# Side-chain replacements in a minibinder against Ladderlectin-like

The target is Ladderlectin-like, from Percomorphaceae.

Target sequence: MFAGCTTGWTQFNGKCYIYEPRSMTYAEAEKNCQNKGANLASVHSDEEYKHLQNVVYQATNANGQAWIGGSDCQQKGVWFWSDGTTFDYAKWCRGQPDNFGGNQGCAYMNYGDYDCLDWDDGICATLFPSVCIKRP

Starting binder sequence: NSNLSEEELLKIYRNRYAQKAKRFLEINGKELAGNPEAIEKYKKSLEELAEEKARANLKEQLEERKAAAQ

A model of the two together, with the target as the first chain:
């Protein structure tokens, strides 16, 4: 069934992932992924998250911050993935999400606080690179 | 890293919220362009919130340490 990923995408567990180095708002990043037939990456296991971190590291030789597809903008505390899959896994850094300033609703990876390279909630207008995911 | 002192933890939380405050100022401060007094008031309010959050997180972590030691 799955024939592999096209050039530039990496494969993990039947899905294709690509790093977008251009810094964009969350909404711009999601639209950019959709223009490629994809969405901002959802994450459903520790192993998938390790793959996402490797995607960023291989592209930049660094553990850079990047948008992933989580948001709670519709209702604070109720998280959705932009690809429509169930939000059944989370790897927030300690104390996150905290909705600092009352206007943080978008998830990014590789937070970097106290060597934590897991997730933080951020202002959706922040400019970050991103990781896209698509199914075959 | 679980054995960091209270002072070390507070420094970490202060840095976290200083970074968040900076991003808020960069993004939301644009609405105040041309009004330096309003920008300075907003910056001060963010700094106060950042300190409040840093100390709240420290307090919660110390309470968790106490509970785990019971």
């Amino acid at each position: 069934m799955f024939a592999g990923c096209t050039t530039g995408w990496t494969q993990f567990n039947g899905k294709c992932y690509i790093y977008e180095p251009r810094s964009m708002t969350y909404a711009e990043a999601e639209k950019n992924c959709q223009n490629k037939g994809a969405n901002l990456a959802s994450v459903h296991s520790d192993e998938e998250y390790k793959h996402l971190q490797n995607v960023v590291y291989q592209a930049t030789n660094a553990n850079g911050q990047a948008w992933i597809g989580g948001s709670d903008c519709q209702q604070k505390g109720v998280w959705f993935w932009s690809d429509g899959t169930t939000f059944d896994y989370a790897k927030w850094c300690r104390g996150q999400p905290d909705n600092f300033g009352g206007n943080q609703g978008c998830a990014y990876m590789n937070y970097g606080d106290y060597d934590c390279l897991d997730w933080d909630d951020g202002i959706c207008a922040t400019l970050f690179p991103s990781v896209c995911i698509k199914r075959p | 890293n679980s054995n960091l002192s209270e002072e070390e933890l507070l420094k970490i939380y202060r840095n976290r919220y200083a970074q968040k405050a900076k991003r808020f100022l960069e993004i939301n401060g644009k609405e105040l362009a041309g009004n330096p007094e309003a920008i300075e008031k907003y910056k001060k309010s963010l700094e106060e919130l950042a300190e409040e959050k840093a100390r709240a997180n420290l307090k919660e972590q110390l309470e968790e340490r106490k509970a785990a030691a019971q």

All structures and outcomes described here are computed, and none rests on a binding measurement.

## R23L/N28D

For R23L/N28D, the predicted call is worse than the starting design, which remains the working design. In binder helix 1, R23 hydrogen-bonds to target Q65 and Y108 and lies against F128, while N28 only grazes target N103. The candidate has no reliable pose. Leucine cannot make arginine's hydrogen bonds, a plausible cost, although the added aspartate may also contribute.

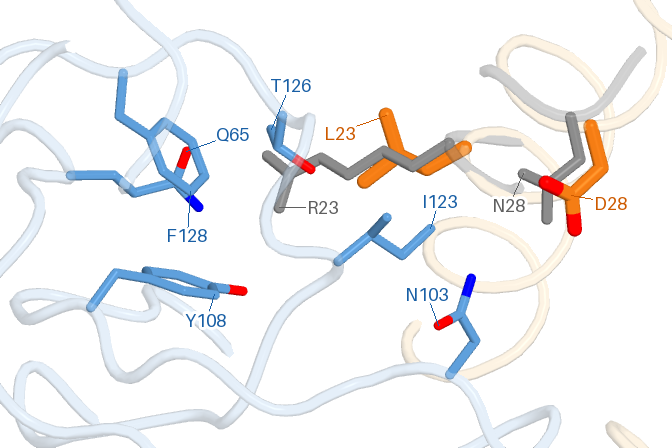
R23L/N28D near target Q65, N103, Y108 and F128, with old side chains in gray, new ones in orange and target residues in blue. The close-ups each come from a single predicted structure, whose polar contacts are dashed; only those that persist from model to model count as bonds in the text.

## L49E/N57V/E60D

For L49E/N57V/E60D, we would expect stronger binding than the working design's. All three positions lie in binder helix 2. E49 keeps leucine's contact with target F100 and adds a hydrogen bond to the G101 backbone. N57 only skims target G95, whereas V57 rests against R94; position 60 makes no lasting contact either way.

Elsewhere, binder L46 takes over from K53 against target F100, and binder R23 trades its hydrogen bonds for contact with target T126. The new contacts at 49 and 57 may both help. All three replacements are carried forward.

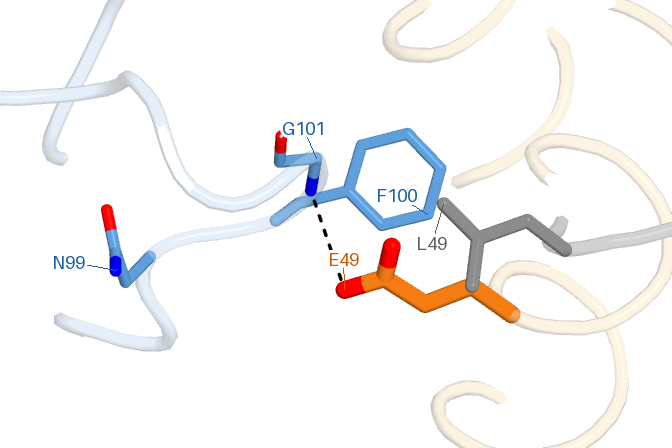
L49E beside target N99, F100 and G101.

## Y17H/V57Y/E64K

With Y17H/V57Y/E64K in place, the binder is predicted to hold the target far more loosely. In the working design, helix 1 residue Y17 hydrogen-bonds to target Q96 and D98 and covers F100. On helix 2, V57 touches target R94 and E64 forms a salt bridge with it. No dependable pose emerges, so the causes are inferred: histidine has less reach, tyrosine may crowd R94, and lysine should repel it. The candidate is dropped.

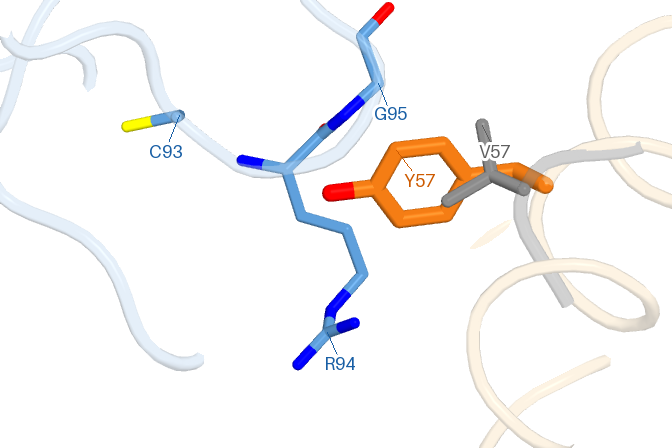
V57Y near target C93, R94 and G95, with the variant laid onto the earlier design's pose.

## I12Y/I27A

For I12Y/I27A, the predicted call is no real difference. In binder helix 1, Y12 preserves isoleucine's contact with target Y114 and adds a hydrogen bond to its backbone. I27 lies against target I123 and A125, whereas the short A27 scarcely reaches I123. Binder R23 regains its bond to target Y108 and leaves T126. A gain at 12 may offset a loss at 27, or both may matter little. The working design is unchanged.

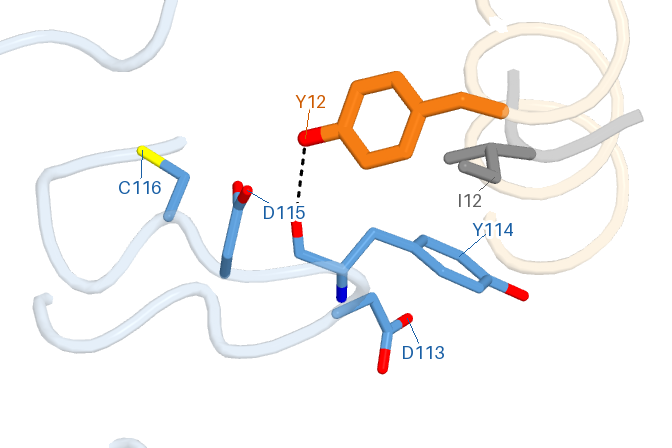
I12Y beside target D113, Y114 and D115.

## N1F/E49S

We would expect N1F/E49S to bind more weakly than the working design. At the binder's N-terminal loop, N1 brushes target Y114, and F1 finds no lasting partner. S49 still touches target F100 but loses glutamate's hydrogen bond to the G101 backbone, and binder K53 replaces L46 against F100. Serine is probably too short for that bond, though the effect of F1 cannot be separated. Neither replacement is kept.

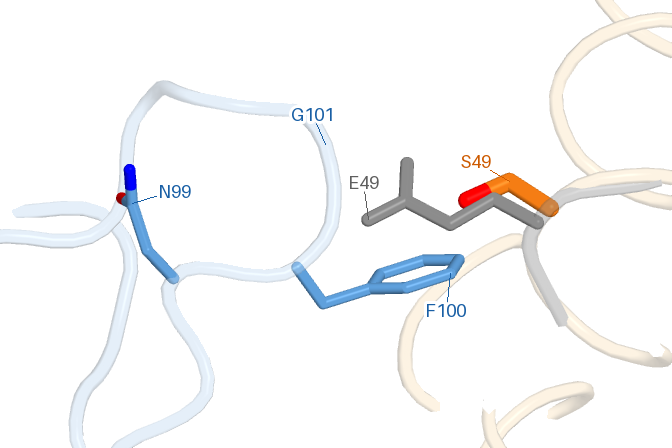
E49S beside target N99, F100 and G101.

## L46Y/E64L

Once L46Y/E64L is introduced, the modelled binder holds the target more loosely. Both positions are in binder helix 2, where L46 contacts target F100 and E64 pairs with target R94. The candidate cannot be placed with confidence. Tyrosine may be too bulky beside F100, and leucine offers R94 no opposite charge. The working design stands.

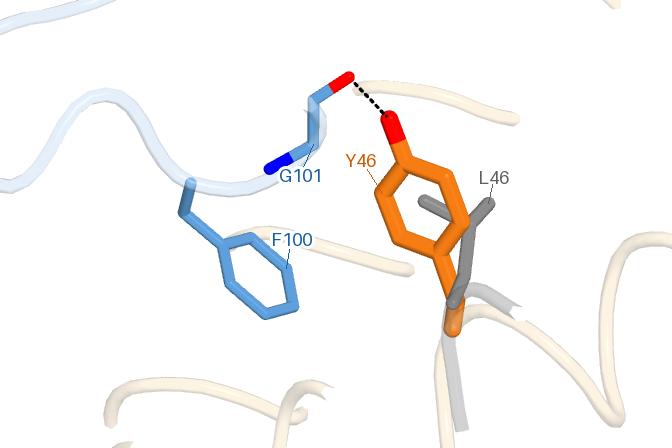
L46Y near target F100 and G101.

## Y17R/F24L

For Y17R/F24L, the predicted call is worse. In binder helix 1, R17 forms a salt bridge with target D98 and still touches F100, but lacks tyrosine's hydrogen bond to Q96. L24 retains target F100 and I123 while giving up phenylalanine's contacts with G101, N103 and Q104.

Other contacts shift: binder K20 and R23 gain hydrogen bonds to the target's D121 backbone and Y108, respectively, while binder R16 loses its bond to Y111. The new salt bridge may be a poor exchange for an aromatic ring against F100, but neither replacement is tested alone. Both are discarded.

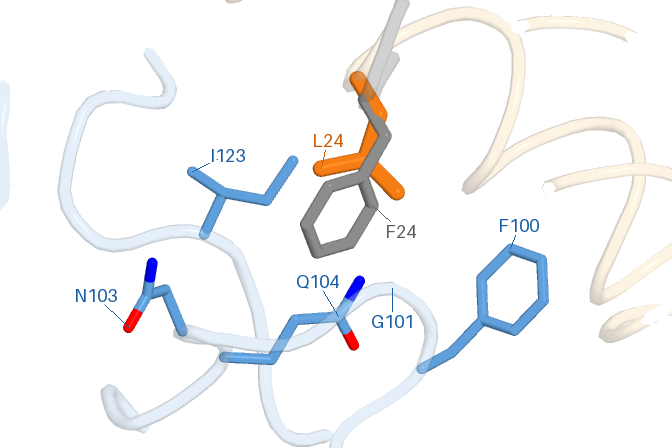
F24L among target F100, G101, N103, Q104 and I123.

## R16H/E49D

For R16H/E49D, we would expect much weaker binding than the working design's. R16, in binder helix 1, forms a salt bridge with target D113, lies along Y111, and hydrogen-bonds to Y111 and the R94 backbone. The candidate yields no trustworthy pose. Histidine, shorter and mostly neutral, is unlikely to sustain this network, and aspartate at binder position 49 may fall short of the target's G101 backbone. The pair is not retained.

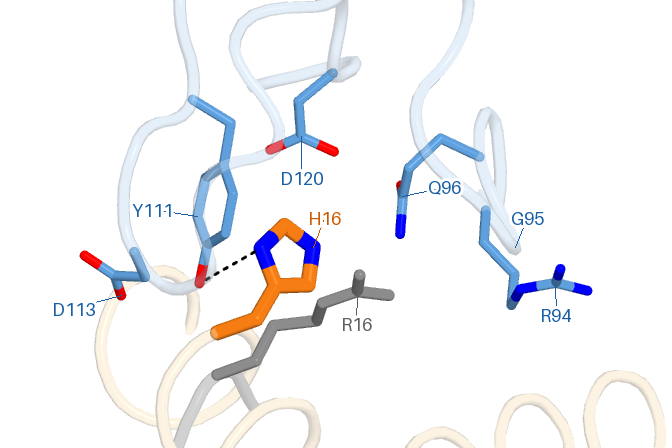
R16H near target R94, Y111, D113 and D120.

## I12S/E64L

With I12S/E64L, the binder is predicted to grip the target more loosely. Its placement becomes uncertain. Small, polar serine offers little of the surface that binder I12 presents to target Y114, and L64 again removes the charge that pairs with target R94. E64L is common to this candidate and the unfavorable L46Y/E64L, so serine's own cost is unclear. The working design stays as it is.

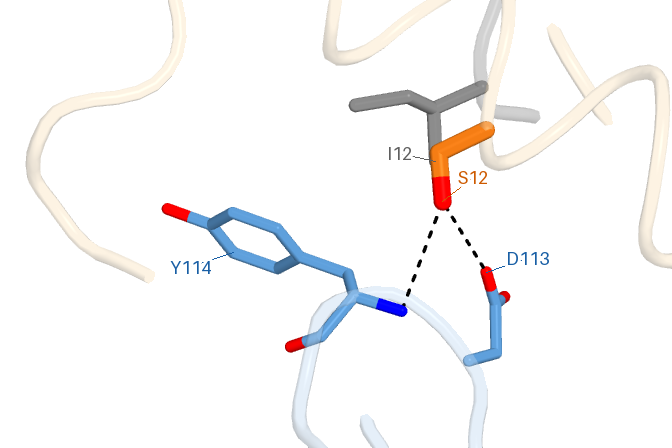
I12S near target D113 and Y114.

## I12M/A21G/Q61N

For I12M/A21G/Q61N, the predicted call is about the same. Binder M12 maintains contact with target Y114, consistent with a site that accepts varied nonpolar shapes. In helix 1, G21 loses most of alanine's contact with target F100. In helix 2, N61 touches target R94 as glutamine does, and binder D60 gains a salt bridge to that arginine. The changes appear minor or mutually compensating, and none is carried forward.

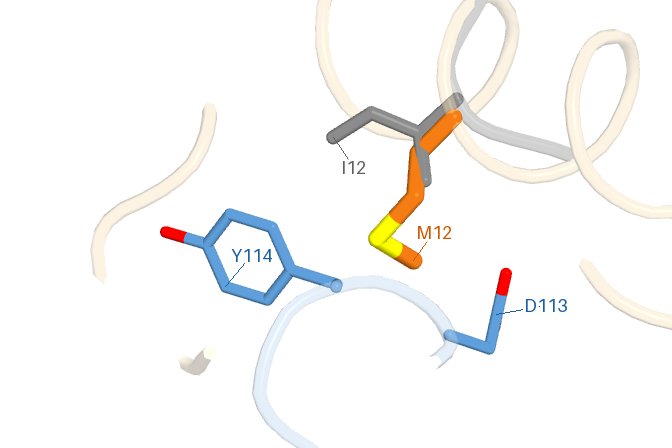
I12M beside target D113 and Y114.

## R16E/L46Y

We would expect R16E/L46Y to bind more weakly than the working design. No convincing pose is found. Glutamate at binder position 16 would face target D113 with a like charge and cannot donate arginine's hydrogen bonds. Y46 again substitutes a large ring for the leucine beside target F100. Either could account for the result, and neither is kept.

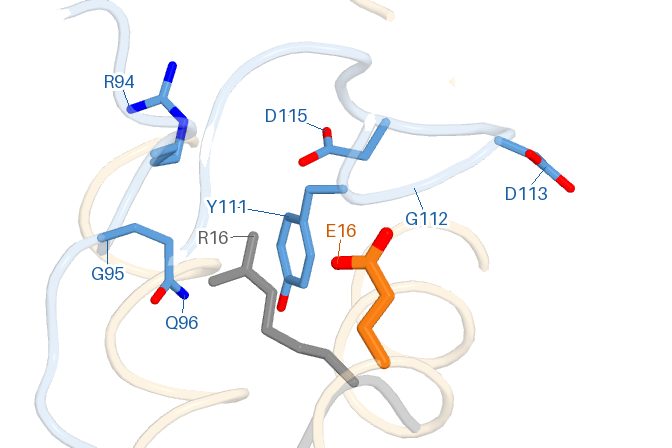
R16E near target R94, Y111, D113 and D115.

## Y13E/N28T

Once Y13E/N28T is made, the binder's predicted hold on the target loosens. In binder helix 1, Y13 only skims target R94 and D113, whereas E13 forms a salt bridge with R94. T28 just reaches target I123, where N28 has no persistent contact.

However, binder R16 shifts toward target Y114, losing its contacts with Y111 and its salt bridge to D113. The added ion pair thus seems to come at the expense of a more valuable network. The candidate is set aside.

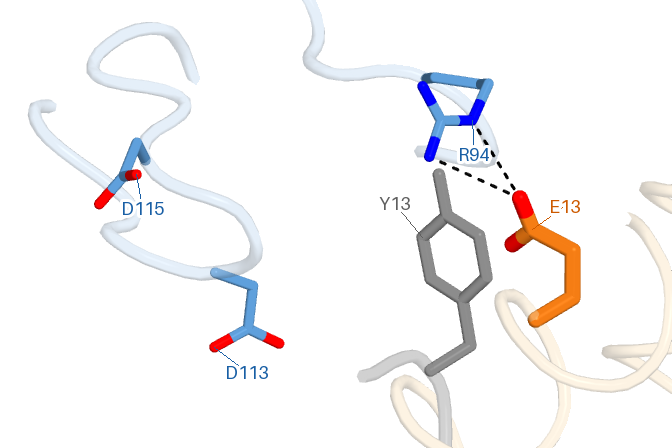
Y13E near target R94, D113 and D115.

## K20L/L46M

For K20L/L46M, the predicted call is far worse. K20, in binder helix 1, forms salt bridges with target D98, D120 and D121, hydrogen-bonds to Q96 and touches F100. The candidate lacks a reliable pose. Leucine would leave this acidic cluster without its positive partner, which probably outweighs the conservative change at binder L46, beside target F100. The working design is retained.

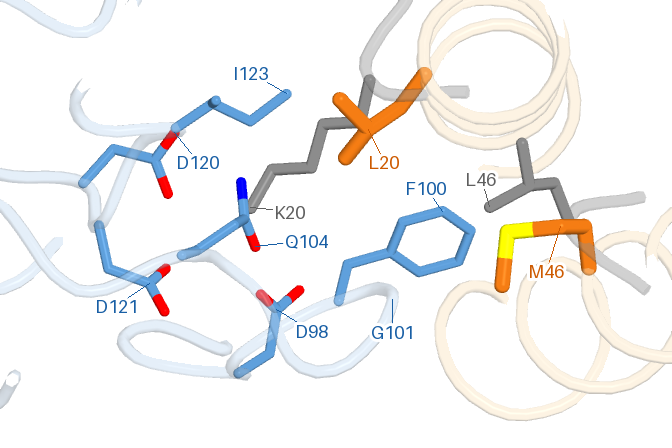
K20L/L46M near target D98, F100, D120 and D121.

## F24V/Q61H

For F24V/Q61H, we would expect stronger binding than the working design's. Binder V24 contacts target F100 and I123 but no longer G101, N103 or Q104. H61 keeps glutamine's place against target R94. Binder K20 gains contact with target Y111, R23 exchanges T126 for a hydrogen bond to Q65, and D60 pairs with R94, while R16 loses its bond to Y111.

The contacts at the replaced positions do not explain the gain. L24 touches the same target residues in the unfavorable Y17R/F24L, which suggests that losing the ring at 24 is not itself decisive. Both replacements enter the working design.

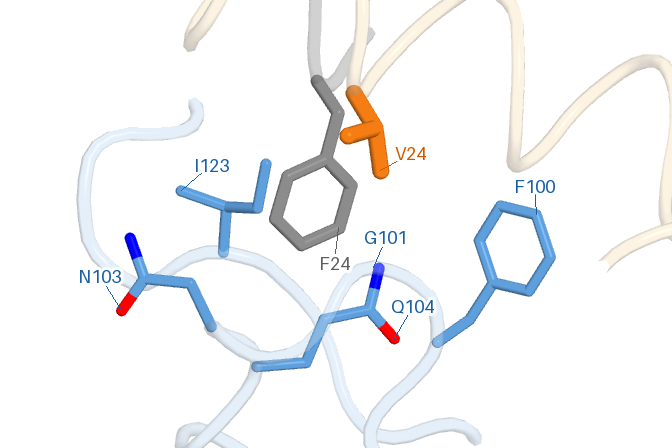
F24V among target F100, G101, N103, Q104 and I123.

## I12V/N28E

With I12V/N28E, the binder is predicted to hold the target more tightly. Binder V12 preserves the contact with target Y114. N28 only brushes target N103 and I123, whereas E28 hydrogen-bonds to N103 and lies against I123; binder K20 loses its contact with Y111. Glutamate's reach, greater than that of asparagine, aspartate or threonine, plausibly explains the gain, although V12 may share in it. Both replacements are carried forward.

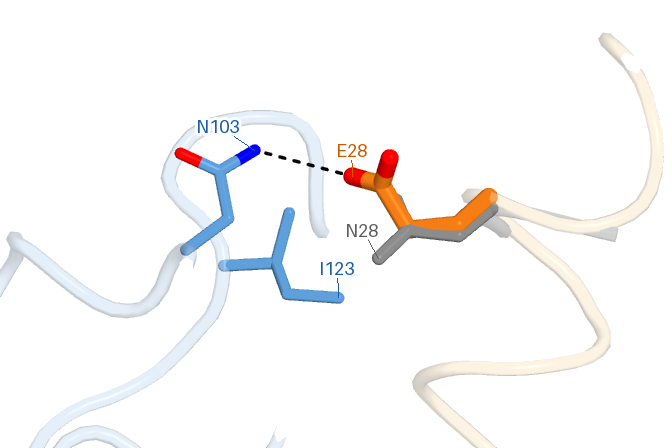
N28E beside target N103 and I123.

## H61Y/E64I

For H61Y/E64I, the predicted call is worse. Binder Y61 rests against target R94 as histidine does, but I64 loses glutamate's salt bridge and scarcely reaches that arginine. Every candidate that removes E64 is predicted to bind more weakly, which points to the charge pair, though each carries other replacements. This candidate is not kept.

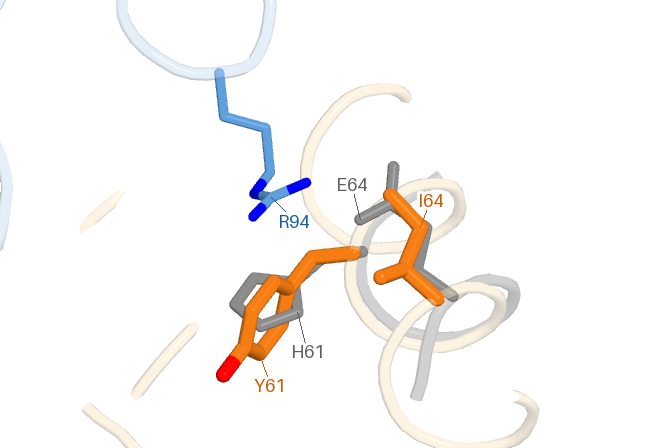
H61Y/E64I beside target R94.

## Resulting design

The best design overall carries I12V/F24V/N28E/L49E/N57V/E60D/Q61H. It is predicted to bind far better than the starting design, and its interface is modelled with confidence.

Final binder sequence: NSNLSEEELLKVYRNRYAQKAKRVLEIEGKELAGNPEAIEKYKKSLEEEAEEKARAVLKDHLEERKAAAQ

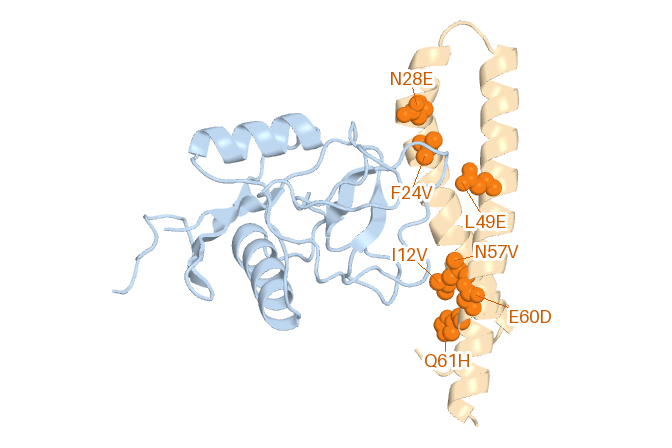
The whole final complex, with the target in pale blue, the binder in pale orange and side chains that differ from the start as orange spheres.

## What the predictions favor against this target

Because replacements are made in groups, these preferences are inferences. The predictions favor long, positive side chains on binder helix 1: K20 for the target's D98, D120 and D121 cluster, and R16 for target D113, Y111 and the R94 backbone. Binder R23 supplies a hydrogen bond to target Q65 and contact with F128.

The target's F100 loop is best served by surrounding its ring with binder Y17, A21, V24, L46 and A50, with Y17 also hydrogen-bonding to target D98. Binder V24 and I27 cover target I123. At binder positions 49 and 28, glutamate is favored, apparently because it is long enough to bond to the target's G101 backbone and N103, respectively.

Target R94 favors an acidic partner at binder position 64, with V57 and H61 alongside. Against target Y114, binder position 12 appears to accept valine, isoleucine, methionine or tyrosine.

The predictions argue against removing or reversing the charges at binder positions 16, 20, 23 and 64, replacing Y17 or L46, shortening E49, or introducing tyrosine at 57. A new salt bridge is also best avoided if it comes with the loss of the R16 network.